User: What chemical problem does this site on the ASCH domain-containing protein from Gordonibacter sp. pose?

Model: It is largely helical and mixes aromatic and aliphatic side chains with many acidic ones. A binder must cover greasy surface without burying unpaired charges. All structures and effects here come from prediction and comparison of modelled interfaces, not from measurement.

User: The target sequence is: MTDHEGQLKCLSFQEPYATLIVLGHKTIECRTRSIQTPIKDLVVCASKTASAYYPIDGLAYGFAIGLVDVVDREPFTKGHREAAMMSRMPDKKSNAWKLENARLIKPFPVKATASFFYVEHEIEVLSTNRQAYFEHYSDIIVNDDNLATESIEAFFGDLGELWEMFAL

The starting minibinder, our first template, is: MGVELLRSLARDLRESREDLEREGSREAVIAGALLIGYVAGVFAYFDFAEEYEEIEDPEEREEFRRAMLEVLRELERLRDAINREERA

The predicted pose of the binder on its target:
Amino acid sequence: MTDHEGQLKCLSFQEPYATLIVLGHKTIECRTRSIQTPIKDLVVCASKTASAYYPIDGLAYGFAIGLVDVVDREPFTKGHREAAMMSRMPDKKSNAWKLENARLIKPFPVKATASFFYVEHEIEVLSTNRQAYFEHYSDIIVNDDNLATESIEAFFGDLGELWEMFAL
Amino acid sequence: MGVELLRSLARDLRESREDLEREGSREAVIAGALLIGYVAGVFAYFDFAEEYEEIEDPEEREEFRRAMLEVLRELERLRDAINREERA
């Protein structure tokens, strides 16, 4: 039986973790599921459901946004938290999936499920320039002129407190 | 989260500003604004003030402080470049 021949293997991640993975900041994924490694060219998809914190403007919720390789896995320990971008240990025994070779792609919409899912789509890997990544996203997001402007103005209004804290 | 994330953010902001200053295009302005929005989201999601206060080693605290100041500086520089371009 051909098990998904010619299809892309995808997994959904909550934002901002999906973006942090594809930009290379999050190099450990914490999951209770044990997997066979390696997994090459795993498509990272941004879940439509934001994390428990709050939505972040400029992110492509509901889209495939990049590729990553899962090169190894081991039991999750306290030493993995920084690379996993987690402030606390998980509630359940978990695995640390070691991620490498993160790459940005031209985003495309997906209908994700709770587990691995498979799609047929052309992959266009973007340049390594992070500005080029946001330029590609502008075609998706910029039609709502209000989104970035209000958030940006509020953010700069708050920067004074950060300047005071860190400059002193 | 660490100093490496802050340094990466500062580098991205600087590169976006340099591209905008070189190109002066509408697309470069939009890309810079989206990058600022992303950084704002990272600041809203991670409590950098709390993380800074939890650093015990003085050298690590100073490293974190310098990295944060660089992000703040490049944020303002990129905003200023965007404003200059939109007025031209």

Were the binder to carry Ala40 to Ile in helix 2 and Arg65 to Phe in helix 4, how would it fare?

Model: Likely worse than the template. Neither is placed reliably on the target, so contacts cannot explain the difference.

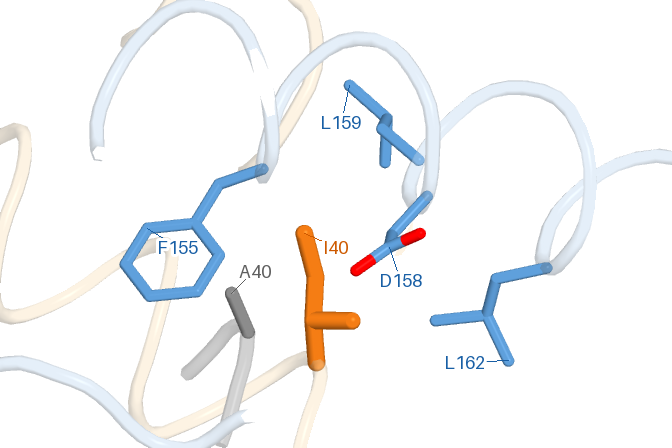
Binder Ala40 to Ile near target Phe155, Leu159 and Leu162, with the old side chain gray, the new one orange and target residues blue. The close-ups each come from a single predicted structure, whose polar contacts are dashed; only those that persist from model to model count as bonds in the text.

User: After Arg65 to Tyr and Leu72 to Glu, both in helix 4, how well does it bind?

Model: Probably less well, the model predicts. Its position remains uncertain, leaving the cause open.

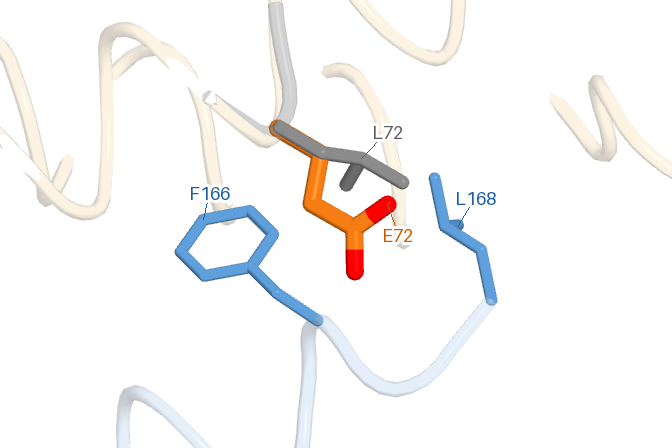
Leu72 to Glu near target Phe166 and Leu168, with the old binder overlaid on the new pose.

User: Does Leu9 to Ala in helix 1, with Gly37 to Asn in helix 2, favour binding?

Model: It is predicted to favour it, and this mutant becomes the template. A defined pose emerges, with Asn37 resting against target Asp57 and hydrogen-bonding to its backbone and to Ser151. Ala9 makes no consistent contact. The new amide plausibly helps locate the helix, but neither substitution is tested alone.

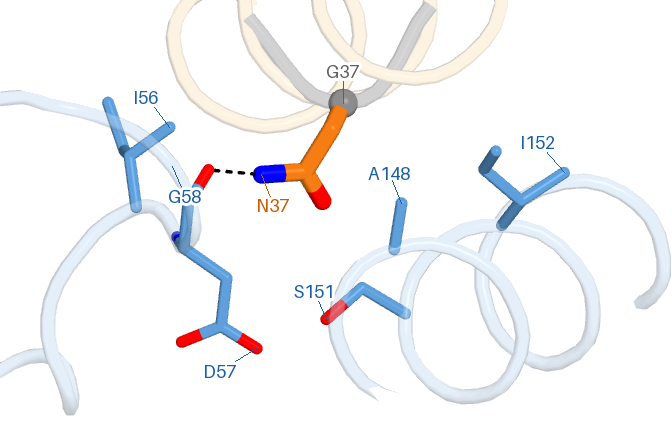
Gly37 to Asn beside target Asp57, Gly58 and Ser151.

User: What is the expected effect of Leu5 to Val in helix 1 and Ile36 to Val in helix 2?

Model: Binding is expected to diminish greatly. In the template, Leu5 lies against target His25 and Ile36 against target Ile152, but the mutant has no dependable pose. The shorter valines may fail to reach one or both partners.

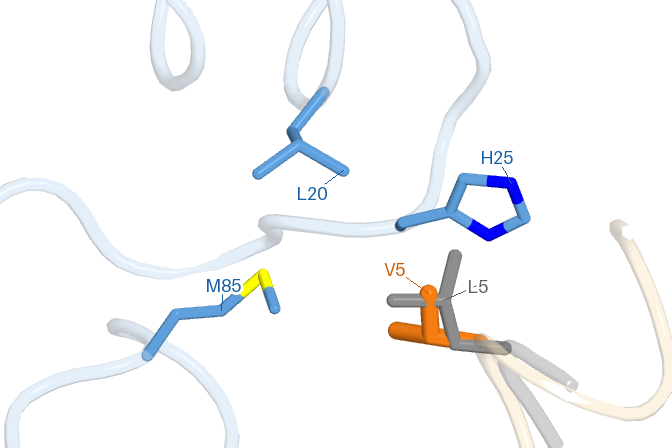
Leu5 to Val near target Leu20, His25 and Met85.

User: How would Tyr45 to His in helix 2, with Glu86 to Ser in helix 4, fare?

Model: Likely worse, and the pose becomes uncertain. Tyr45 covers target Pro16 and Tyr17, whereas Glu86 has no regular partner. A smaller, more polar ring may cover that patch poorly, though the serine could also contribute.

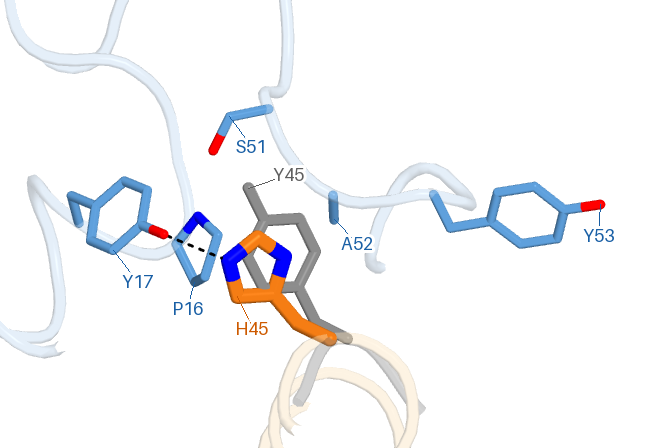
Tyr45 to His near target Pro16, Tyr17 and Tyr53.

User: And after Glu27 to Thr and Leu34 to Ala, both in helix 2?

Model: Predicted binding is weaker. Thr27 sits against target Glu135, which Glu27 only grazes, and binder Ile30 gains target Val142. However, Leu34's packing with target Phe134 and Ser138 gives way to Ala34 just brushing Ile141. That lost hydrophobic coverage may outweigh the gains.

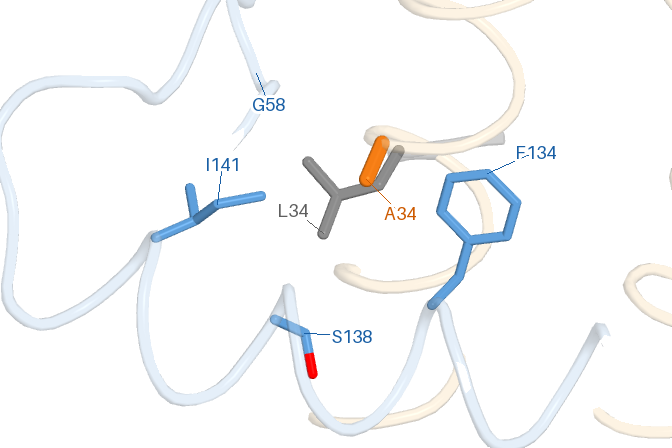
Leu34 to Ala near target Phe134, Ser138 and Ile141.

User: Does Glu15 to Tyr in helix 1, with Phe46 to Ile in helix 2, favour binding?

Model: It strongly disfavours it in the model, which no longer settles on a pose. Glu15 has no lasting contact, but Phe46 nestles among target Pro16, Tyr17, Leu20 and Met85. Losing its broad ring is the likelier cause, although the pair is not separated.

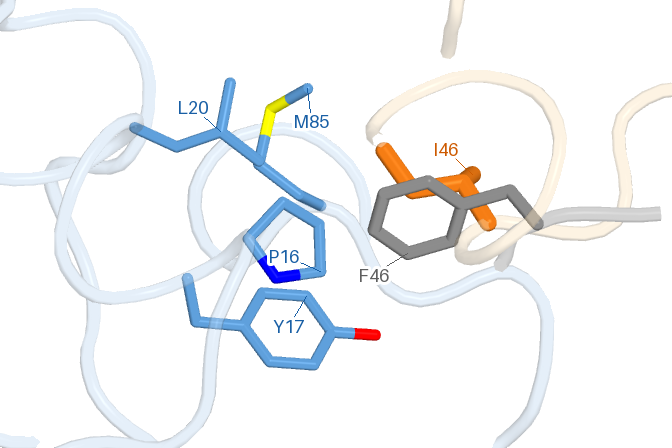
Phe46 to Ile near target Pro16, Tyr17, Leu20 and Met85.

User: What should I expect from Leu69 to Pro in helix 4?

Model: Greatly enhanced predicted binding, making this the template. Leu69 touches target Trp163 and Phe166, while Pro69 keeps only Phe166. Binder Arg65 loses its hydrogen bond to the Phe166 backbone, and binder Leu75 leaves Phe155. In exchange, binder Ala31, Tyr45 and Phe48 gain target Phe134, Tyr54 and Leu162, respectively. Proline lacks a backbone NH and often bends helices, so it may reseat the binder. Its own contacts do not explain the gain.

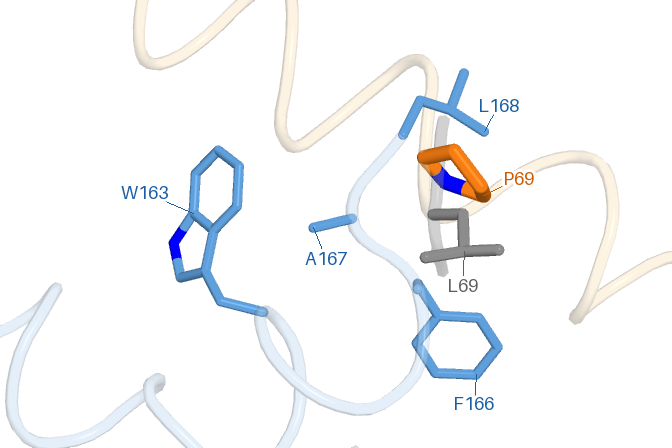
Leu69 to Pro beside target Trp163 and Phe166.

User: Were the binder to carry Arg79 to Lys in helix 4, how would it compare?

Model: Likely worse. Arg79 lies against target Ile152 and forms a salt bridge with Glu153. Lys79 keeps Ile152 and adds Phe156 but loses the bridge. Elsewhere, binder Glu27 meets target Glu135, and binder Tyr45 hydrogen-bonds to Tyr17. Arginine's longer reach and flat, charged tip may suit this spot better.

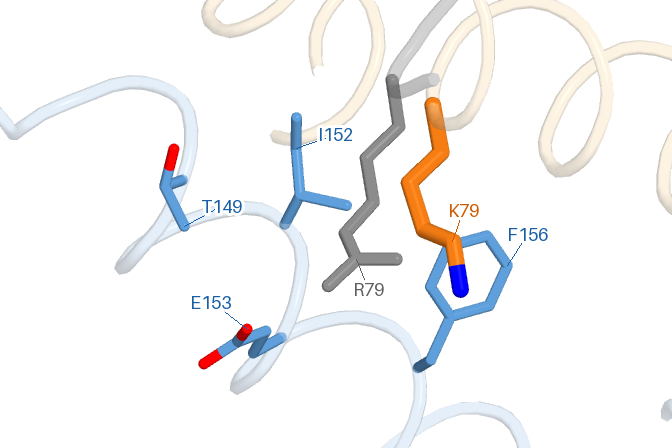
Arg79 to Lys near target Ile152, Glu153 and Phe156.

User: How well does it bind after Leu34 to Arg together with Arg79 to Lys?

Model: Probably less well, by prediction. Leu34 here touches target Gly58. Arg34 instead lies along Phe134, Tyr137 and Ile141, hydrogen-bonding to the Ile141 backbone. Binder Glu60 no longer sits near the like-charged target Glu82, but Lys79 again lacks the salt bridge. Arginine's own effect remains unclear.

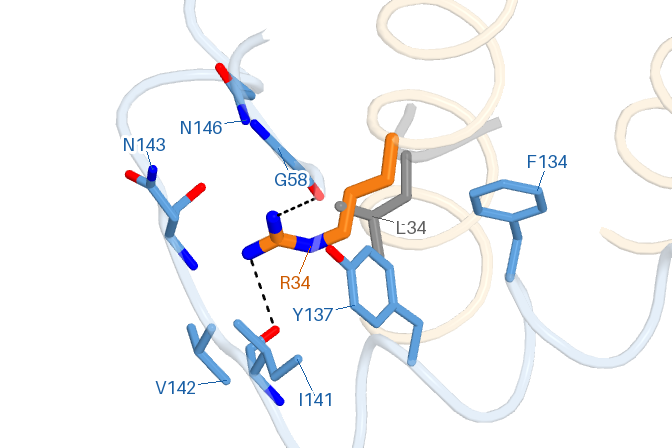
Leu34 to Arg near target Phe134, Tyr137 and Ile141.

User: Does Ala31 to Lys in helix 2, with Glu76 to Tyr in helix 4, favour binding?

Model: It is predicted to disfavour it strongly, leaving no trustworthy pose. In the template, Ala31 meets target Phe134 and Glu76 meets target Trp163. Either larger replacement could crowd its aromatic neighbour.

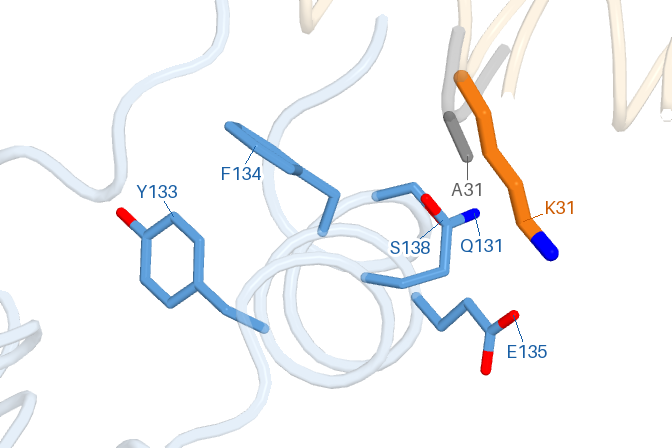
Ala31 to Lys near target Phe134, Glu135 and Ser138.

User: What is the expected effect of Gly2 to His in the opening loop and Glu86 to Arg?

Model: They are expected to enhance binding, and both enter the template. Gly2 only skims target Glu82, whereas His2 rests on Met85. Glu86 scarcely reaches target Thr149, whereas Arg86 packs against it and forms a hydrogen bond. A positive charge may also suit this acidic region. Either substitution could account for the gain.

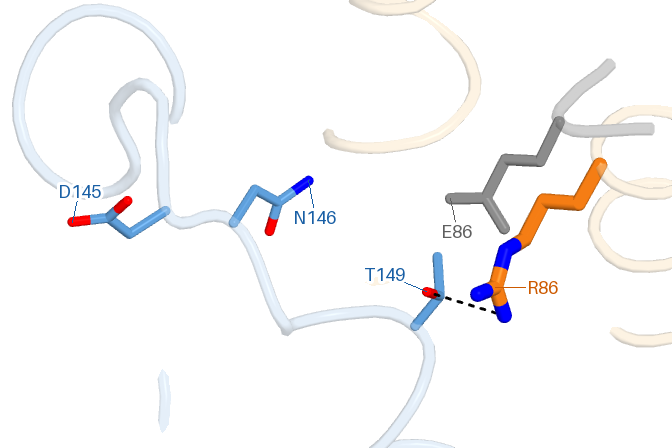
Glu86 to Arg near target Asp145, Asn146 and Thr149.

User: How would this template fare with Leu34 to Arg and Arg79 to Lys?

Model: Likely much worse. Leu34 now contacts target Gly58, Phe134, Tyr137 and Ser138. Arg34 trades Gly58 and Ser138 for Ile141 and a hydrogen bond to the Tyr137 backbone. Binder Arg86 gains target Ala148, but binder Tyr45 loses its packing and backbone hydrogen bond with Tyr53. Both arginine and lysine at 79 touch Ile152 and Phe156, so a lost salt bridge cannot explain this drop.

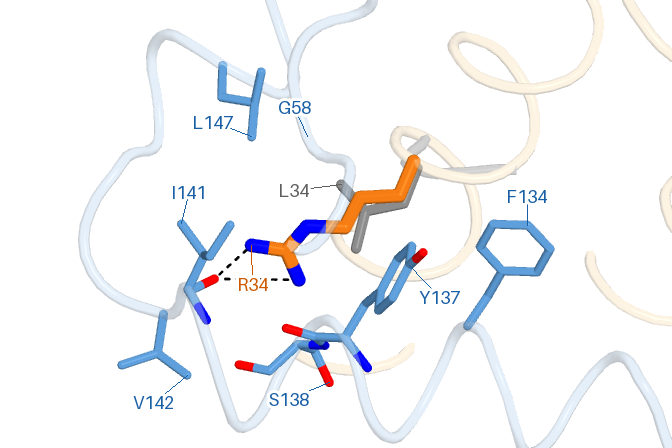
Leu34 to Arg near target Gly58, Tyr137, Ser138 and Ile141.

User: And after Met1 to Gly, in the opening loop, with Leu34 to Arg?

Model: Predicted binding is far weaker. Met1 packs against target Glu82 and hydrogen-bonds to it through its backbone, while Gly1 bonds to the His25 backbone instead. Binder His2 takes over Glu82, and binder Glu4 bonds to His25. Arg34 keeps only Phe134 and Ser138, and binder Ile30, Ala40 and Tyr45 lose contacts with Ser138, Leu159 and Tyr53, respectively. The new polar links seem not to repay these losses along helix 2.

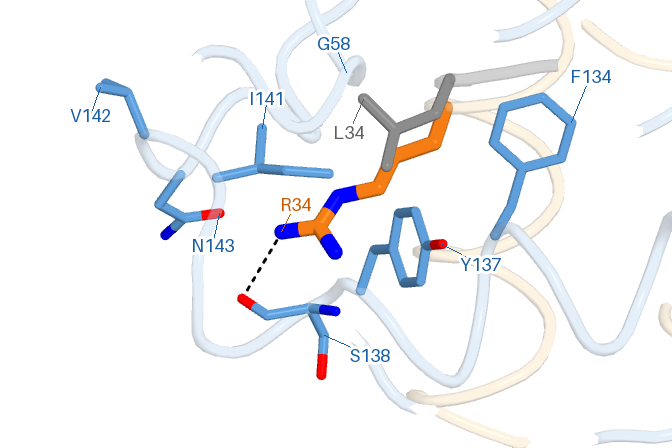
Leu34 to Arg near target Gly58, Phe134, Tyr137 and Ser138.

User: Does Leu34 to Arg alone favour binding?

Model: It disfavours it in the model. Arg34 touches target Phe134, Tyr137, Ile141 and Leu147 but gives up Gly58 and Ser138, while binder Arg86 gains Ala148. Its charge may be poorly accommodated among mostly nonpolar neighbours. The drop is smaller than with Lys79 or Gly1 added, suggesting that each carries its own cost.

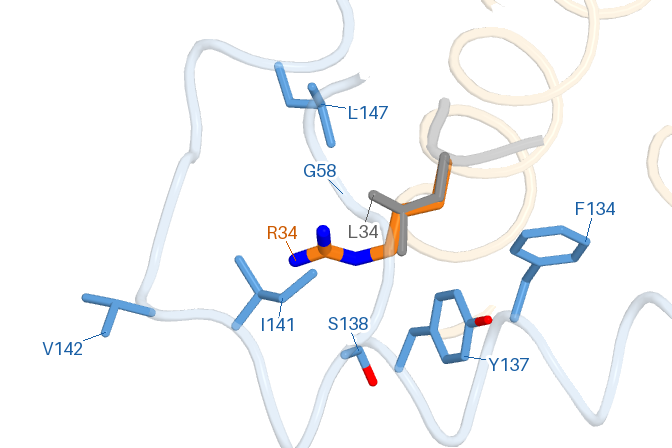
Leu34 to Arg near target Phe134, Tyr137, Ile141 and Leu147.

User: Which design is best overall?

Model: The one combining Gly2 to His, Leu9 to Ala, Gly37 to Asn, Leu69 to Pro and Glu86 to Arg. It is predicted to bind far better than the start, with a confidently modelled interface.

Its sequence is: MHVELLRSAARDLRESREDLEREGSREAVIAGALLINYVAGVFAYFDFAEEYEEIEDPEEREEFRRAMPEVLRELERLRDAINRERRA

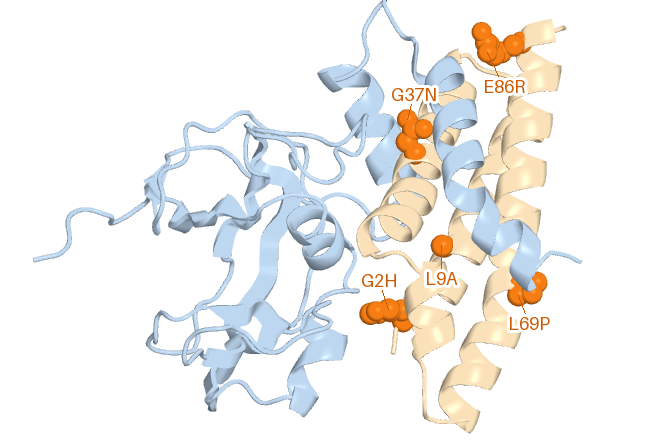
The final complex, with the target pale blue, the binder pale orange and side chains that differ from the start as orange spheres.

User: What does this target want from a binder?

Model: The predictions favour broad hydrophobic coverage from helix 2: leucine at 34 against target Phe134 and Tyr137, isoleucine at 36 against Ile152, and aromatics at 38, 45 and 46 over the surface around Pro16, Tyr17 and Leu20. Binder Phe43, Phe48, Tyr52, Met68 and Leu72 extend that coverage across target Leu159, Leu162, Trp163 and Phe166.

They also favour proline at 69 and arginine at 79. Ala9 with Asn37, and His2 with Arg86, are supported only as pairs, and Asn37's early hydrogen bonds are absent from the final model.

The predictions argue against arginine at 34 and lysine at 79. Less certainly, because these substitutions come in pairs, they argue against shrinking the side chains at 1, 5, 34, 36, 45 or 46, or enlarging those at 31 or 76.